Student: A tryptophan stands out on one helix of the site, on a bacteriocin immunity protein from Actinomycetes.

The target is: MNIEIEDFIDVLNEGLKKYLKQNNYSVDKSFYDQLEKKLHHELSRPFNEQLFTPTQLLNNYVQKNLNSTLRLTPFDLGEEFRSTLLRWGVAKAKFLDE

The starting nanobody is: DVQLVESGGGLVQAGGSLRLSCAASGFTFSEYIMYWGRQAPGKGREWVSGIDGSGSSTAYASSVKGRFTISRDNAKNTLYLQMNNLKPEDTALYYCVKAPWSERDGDYIGQSSFYWGQGTQVTVSS

In silico complex, binder last:
Amino acid sequence: MNIEIEDFIDVLNEGLKKYLKQNNYSVDKSFYDQLEKKLHHELSRPFNEQLFTPTQLLNNYVQKNLNSTLRLTPFDLGEEFRSTLLRWGVAKAKFLDE
Amino acid sequence: DVQLVESGGGLVQAGGSLRLSCAASGFTFSEYIMYWGRQAPGKGREWVSGIDGSGSSTAYASSVKGRFTISRDNAKNTLYLQMNNLKPEDTALYYCVKAPWSERDGDYIGQSSFYWGQGTQVTVSS
């Protein structure tokens, strides 16, 4: 069971859009476009070179570009994101241990 | 120190059932994604099942889906794998596996920070 990077980014972006709307943050399309580019770049690297979770990458981006005190968790991003993150961890565990 | 101690393995006839347990200590169990992995003789390690920290989301390898059920009891710091309708190809050393990051803060502990227990042997006879 493998994860496609584009599907993962889509699930993350949808979770983030919902969170930001519910918490009265206003961002433009370029905020999401730049985030997607950063995620795609970092998550496309060889798996053994990826030292951060998708959640950590998101927090670095949001803290630098929106609010330095924000700390998003998988709970904030929704059930579909948490399920997708679980599958990401499966792929990483297999890759790093073999 | 993280410790994962598996138990419940044994010899069982095909079609039978076993329940594996994993006692966890040295970390806040409820905050971590947990997995079961296995290694059959002469084969590489294989993912079996995963569960999020709350227990609300689960995932299974296609070879065990519908037959195995992962669960956790966060009050007892214990991970479980209920294995039903066992087949000879399920014969393997079964490992409890801790993900390196907390679901709440997502921090890494290092590059090779998945933690695997010692394993419990499951042998399914035909």
């Amino acid at each position: 069971m493998n994860i496609e990077i584009e599907d993962f980014i889509d699930v993350l972006n949808e979770g983030l859009k919902k969170y930001l709307k519910q918490n009265n943050y206003s961002v433009d399309k370029s905020f999401y476009d730049q985030l997607e580019k950063k995620l795609h770049h970092e998550l496309s690297r060889p798996f053994n070179e990826q030292l951060f979770t998708p959640t950590q990458l998101l927090n670095n981006y949001v803290q630098k570009n929106l609010n330095s005190t924000l700390r998003l968790t998988p709970f904030d991003l929704g059930e579909e994101f948490r399920s997708t993150l679980l599958r990401w961890g499966v792929a990483k565990a297999k890759f790093l241990d073999e | 120190d993280v410790q994962l101690v598996e138990s419940g393995g044994g010899l069982v006839q095909a079609g039978g059932s076993l329940r594996l347990s994993c006692a966890a200590s040295g970390f806040t169990f409820s905050e971590y994604i947990m997995y079961w992995g296995r290694q059959a003789p002469g084969k590489g390690r294989e993912w079996v099942s995963g569960i999020d920290g709350s227990g609300s989301s689960t995932a299974y390898a296609s070879s065990v889906k519908g037959r195995f059920t992962i669960s956790r009891d966060n009050a007892k710091n214990t991970l479980y794998l209920q294995m039903n309708n066992l087949k000879p190809e399920d014969t393997a050393l079964y490992y409890c596996v801790k993900a390196p990051w907390s679901e709440r803060d997502g921090d890494y502990i290092g590059q090779s920070s998945f933690y695997w227990g010692q394993g419990t042997q499951v042998t399914v006879s035909s």

Counting straight along each chain, with no antibody numbering scheme, that is the target's W88. How do we judge swaps in the binder?

Tutor: We compare each candidate with the parent, the best design so far. Every structure and binding verdict here comes from computation, not measurement.

Student: Take G to N at position 50 in CDR2, with Y to L at position 108 and F to L at position 114 in CDR3. What do the old residues touch?

Tutor: The starting nanobody has no reliable placement on the target, so we cannot say. Predicted binding is reduced, and the candidate's placement is uncertain too.

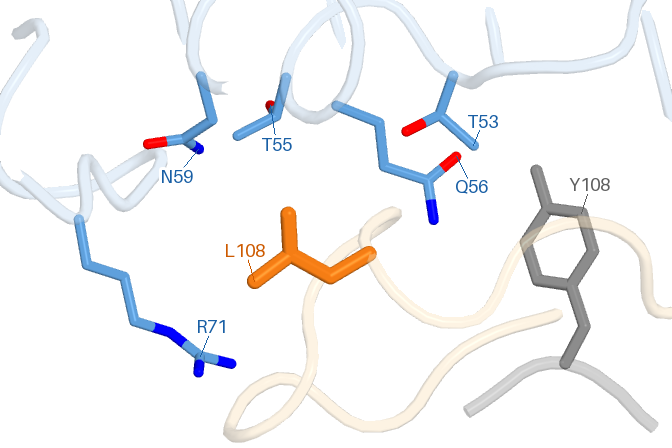
Y to L at position 108 near target T53, Q56 and R71, with the old binder overlaid on the new pose and, as in every close-up, the old side chain gray, the new orange and target residues blue. Each close-up shows one of several predicted models, with close polar atoms joined by dashes; the text counts only contacts that most of the models share.

Student: What about I to M at position 51 in CDR2 and W to L at position 101 in CDR3?

Tutor: This is expected to be a weaker binder. Both new side chains are hydrophobic, like the old, but no dependable contacts explain the result.

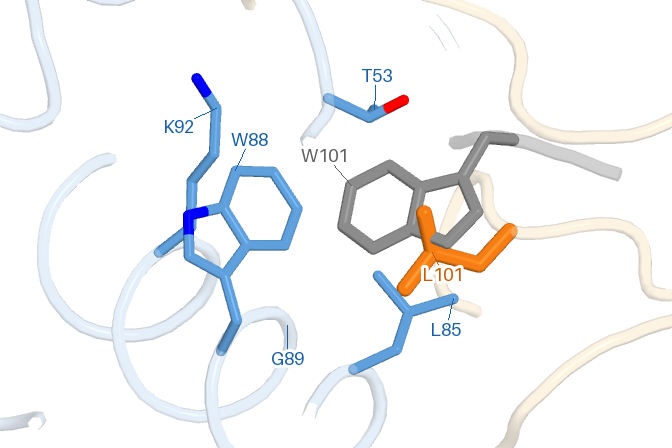
W to L at position 101, with target T53, W88 and K92.

Student: And Y to P at position 108 with F to I at position 114?

Tutor: Predicted affinity falls. CDR3 gives up aromatic rings and proline restricts its backbone, though without a trustworthy pose neither can be blamed.

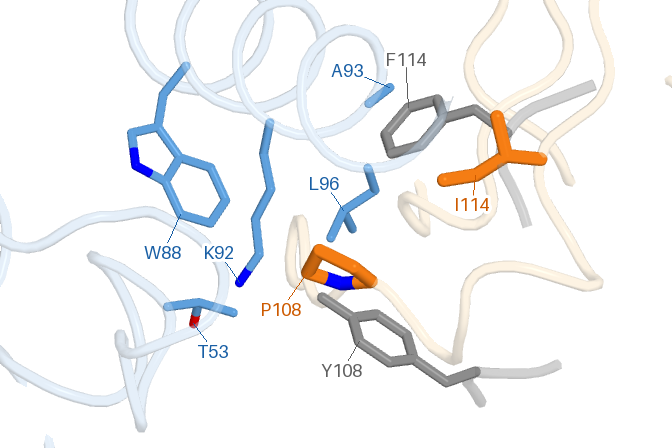
Y to P at position 108 and F to I at position 114, overlaid near target T53, W88 and A93.

Student: Suppose CDR3 takes W to T at position 101 and D to S at position 107.

Tutor: With small hydroxyl side chains replacing a large ring and a charge, predicted binding is reduced. The docking remains unresolved.

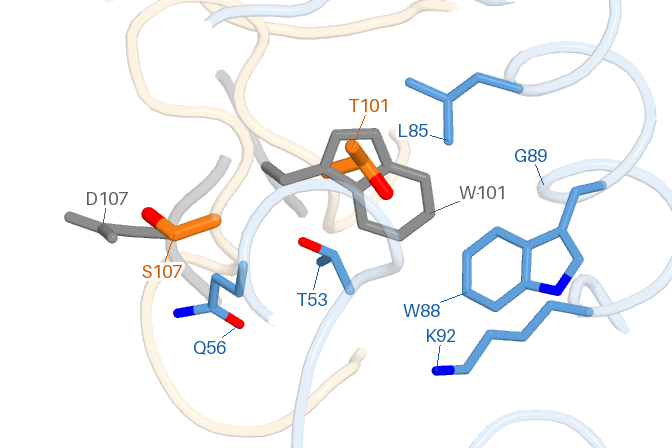
W to T at position 101 and D to S at position 107, with target Q56 and W88.

Student: How about Y to V at position 35 in CDR1 and G to S at position 106 in CDR3?

Tutor: A weaker binder is expected. Valine lacks tyrosine's reach and serine is less flexible than glycine, but no firm pose shows whether either matters.

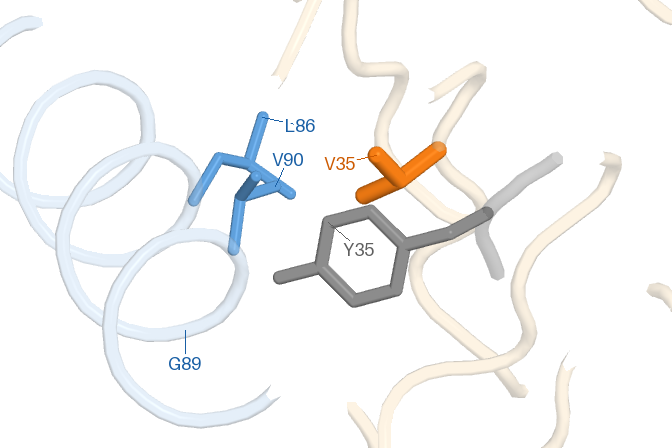
Y to V at position 35, with target L86, G89 and V90.

Student: What if Y to P at position 108 comes with F to V at position 114?

Tutor: Predicted affinity falls, as it does when isoleucine accompanies that proline. Again the binder finds no convincing position.

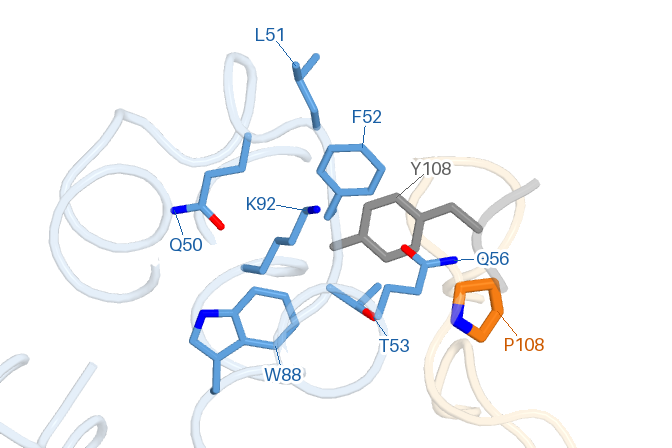
Y to P at position 108, with target F52, T53 and Q56.

Student: Consider E to V at position 103 and F to R at position 114, both in CDR3.

Tutor: Predicted binding is reduced. The loop becomes more positive, but we cannot assign it any partners.

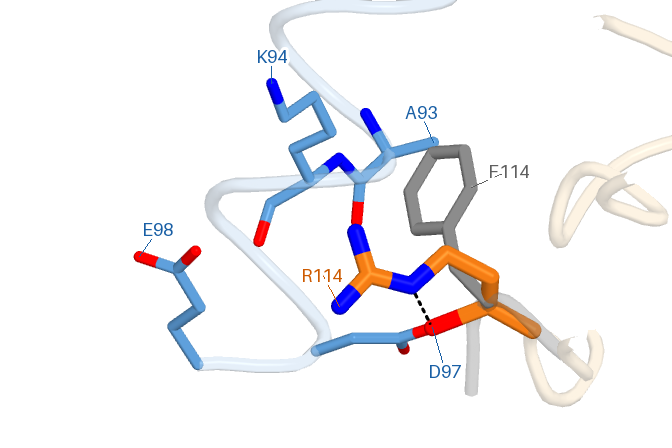
F to R at position 114, overlaid near target A93, D97 and E98.

Student: And W to M at position 101 with F to D at position 114?

Tutor: This candidate is expected to be a weaker binder, still without a credible pose. None of these swaps is kept, so the starting sequence remains the parent.

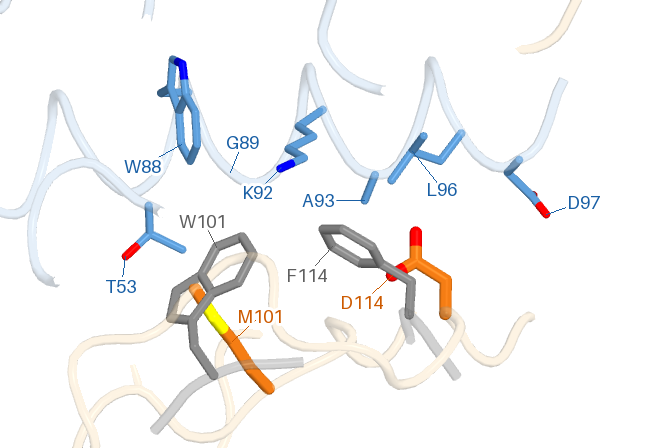
W to M at position 101 and F to D at position 114, with target W88, K92 and A93.

Student: What happens with A to D at position 59 in CDR2 and R to N at position 104 in CDR3?

Tutor: Neither old residue has a known partner. Predicted affinity rises, and this candidate becomes the parent. A defined pose now appears, in which binder D59 lies against target R87 and forms a salt bridge, while N104 has no persistent contact. The charge pair plausibly anchors CDR2. However, the site also holds R82 and K92, so removing an arginine could ease repulsion, and the swaps share the credit.

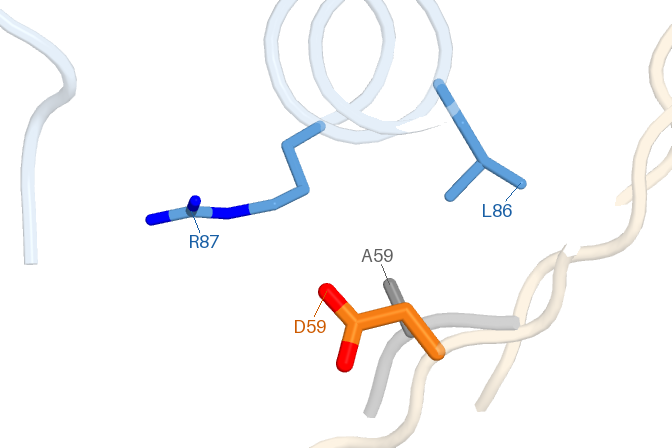
A to D at position 59, with target L86 and R87.

Student: Then take V to M at position 97 and W to H at position 101, in CDR3.

Tutor: Binder V97 just grazes target F95, while W101 rests against target F47, T53, W88, G89 and K92. Predicted binding is sharply reduced, and the defined pose is gone. The smaller, more polar histidine may suit that largely hydrophobic patch poorly, or the longer methionine may crowd its surroundings.

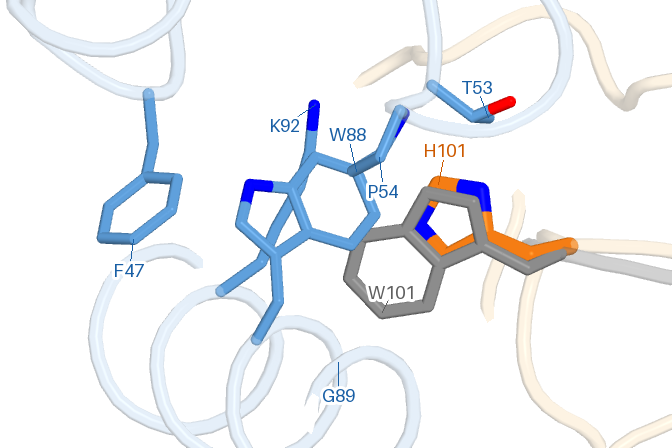
W to H at position 101, with target F47, W88 and K92.

Student: What of Y to R at position 35, S to Y at position 54 and D to L at position 59?

Tutor: Binder Y35 hydrogen bonds to the backbone of target L86 and lies against L86, G89, V90 and F95. In CDR2, S54 meets target F75, and D59 pairs with target R87. This is expected to be a much weaker binder, with no reliable pose. Leucine cannot make the salt bridge, arginine brings charge to a nonpolar surface, and tyrosine may be too bulky at 54. Any of these could contribute.

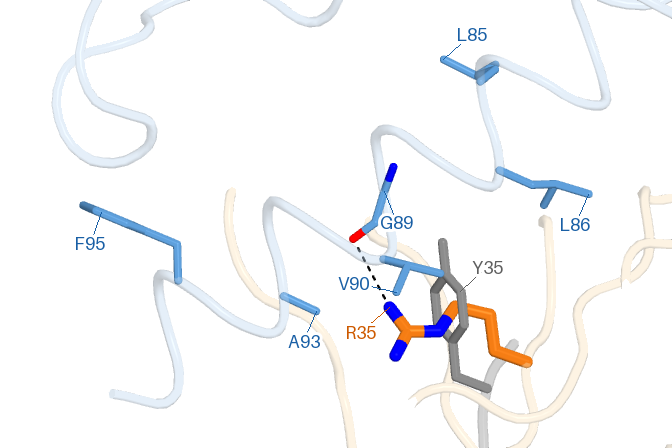
Y to R at position 35, with target L86, V90 and F95.

Student: How about S to A at position 57 in CDR2, with W to F at position 101 and S to L at position 112 in CDR3?

Tutor: Binder S57 brushes target E79, R82, S83 and L86, W101 covers the patch around target W88, and S112 meets only target F47. Predicted binding is improved, and all these swaps enter the parent.

Binder F101 keeps target F47, T53, W88 and G89, leaves K92 and gains P54 and L85. L112 extends from target F47 across Q50, L51, F52 and T53, while A57 lightly contacts S83 and L86. Binder Y35 adds a hydrogen bond to the backbone of target V90. Broader hydrophobic coverage is a likely reason, though no swap is tested alone.

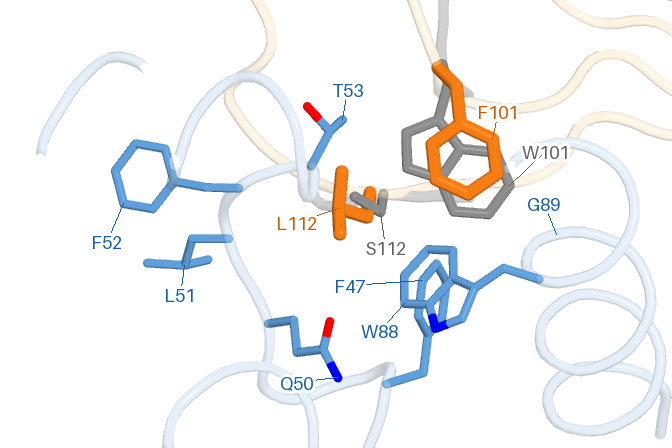
W to F at position 101 and S to L at position 112, with target F47, F52 and W88.

Student: And E to N at position 31 in CDR1 with E to M at position 103?

Tutor: Binder E31 has no lasting contact, and E103 sits against target P74 and F75. Predicted affinity rises, making this the parent. N31 stays clear of the target, M103 keeps the same neighbours, and binder D107 gains a backbone hydrogen bond to target Q56. Methionine probably suits those nonpolar rings better than a carboxylate, which is costly to strip of water. An indirect effect from position 31 remains possible.

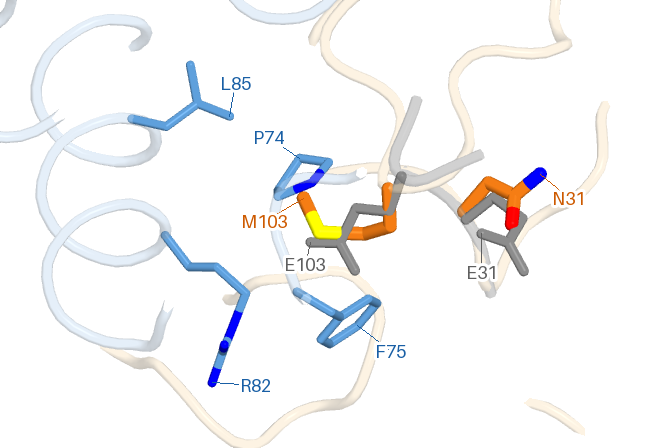
E to M at position 103 and E to N at position 31, with target P74 and F75.

Student: What about T to S at position 58 in CDR2 and D to L at position 107?

Tutor: Binder T58 skims target L86, and D107 makes that backbone bond to Q56. A weaker binder is expected. S58 still skims L86, while L107 meets target R71 and the Q56 bond disappears. Leucine has the same backbone groups, so the loop may have moved, but the serine could also play a part.

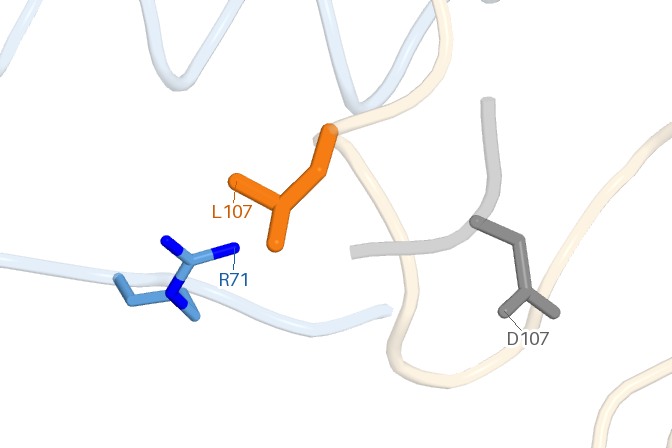
D to L at position 107, overlaid near target R71.

Student: Suppose we make F to W at position 101 and F to V at position 114.

Tutor: In this parent, binder F101 contacts target F47, T53, P54, L85 and G89, and F114 contacts F47, G89, K92 and A93. Predicted affinity falls steeply. The pose shifts, putting W101 against target G89, K92, A93 and L96, and V114 against A93 and D97. Both leave target F47.

Binder I33 loses target L85, and Y35 loses its contact and hydrogen bond with L86. Gains such as a salt bridge from binder R45 to target D97 evidently do not compensate. An earlier parent docks with W101, so I suspect the valine, though the swaps may act together.

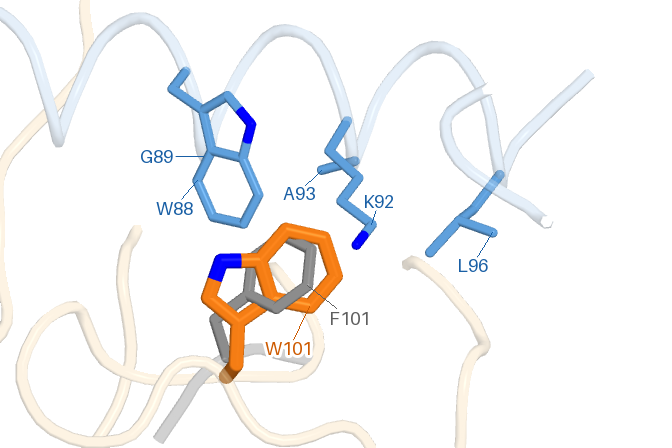
F to W at position 101, overlaid near target W88, K92 and L96.

Student: And T to S at position 58 with Y to F at position 108?

Tutor: Binder T58 has its light touch on target L86, and Y108 has no stable contact. Predicted binding is reduced. S58 and F108 behave like the residues they replace, yet binder D107 loses its bond to target Q56. The local contacts do not explain this; a subtle change in loop shape is one possibility.

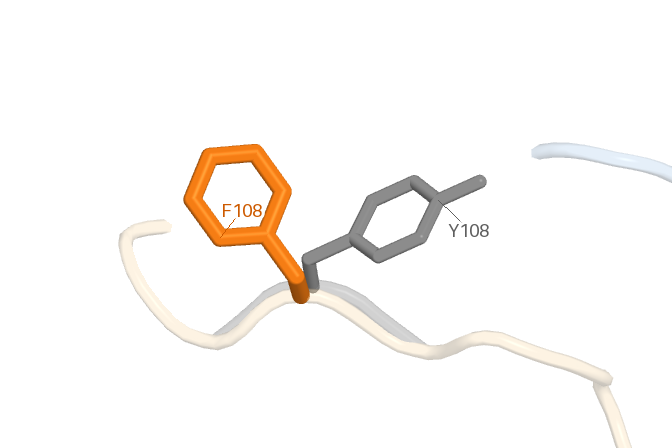
Y to F at position 108, with no target residue near enough to draw.

Student: What about S to G at position 56 in CDR2, T to S at position 58 and F to V at position 114?

Tutor: Binder S56 hydrogen bonds to target R82, T58 grazes L86, and F114 spans F47, G89, K92 and A93. This is expected to be a far weaker binder. G56 loses the bond and only brushes target E79 and R82, S58 still grazes L86, and V114 meets just A93 and L96.

The pose shifts, bringing binder F101 onto target W88 and M103 onto R82 and L85, while binder I33 and Y35 again lose L85 and L86. Both shifted candidates carry V114, suggesting that the ring holds the binder in register, though that swap is never isolated.

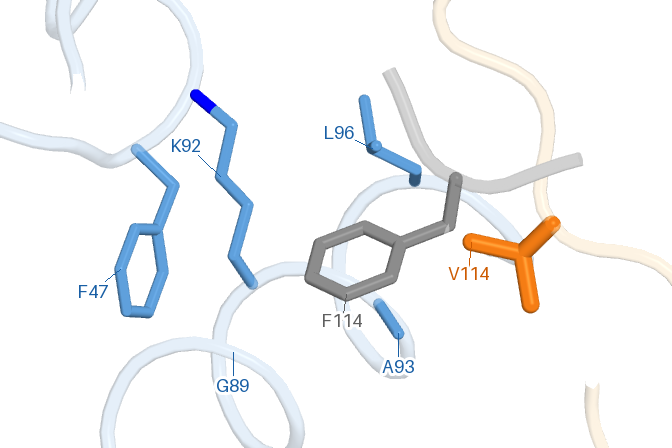
F to V at position 114, with target F47, K92 and A93.

Student: Which design comes out best overall?

Tutor: The parent carrying N31, A57, D59, F101, M103, N104 and L112. Its predicted binding is greatly improved over the start, with moderate confidence in the interface.

Its sequence is: DVQLVESGGGLVQAGGSLRLSCAASGFTFSNYIMYWGRQAPGKGREWVSGIDGSGSATDYASSVKGRFTISRDNAKNTLYLQMNNLKPEDTALYYCVKAPFSMNDGDYIGQLSFYWGQGTQVTVSS

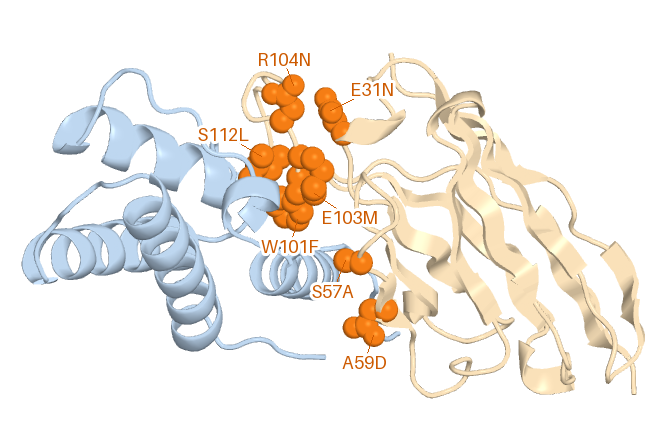
The final complex, with the target pale blue, the binder pale orange and side chains that differ from the start as orange spheres.

Student: So what does this target want from a binder?

Tutor: The predictions favor a hydrophobic centre with polar partners for the arginines. Binder F101 and F114 provide aromatic rings against target F47 and G89, L112 extends the coverage to F52, and nonpolar M103 meets P74 and F75. Binder I33 covers target L85 and L86, while Y35 combines ring packing with hydrogen bonds to the backbone of L86 and V90. Framework W47 and W116 lie against target F95.

Around that centre, they favor acidic binder D52 and D59 opposite target R82 and R87, a hydroxyl at 56 for R82, and a CDR3 shape that lets D107 bond to target Q56. With the caution that every swap comes in company, they disfavor shrinking F114, putting polar or charged side chains in place of the rings at 35 and 101, and giving up the bonds to those arginines.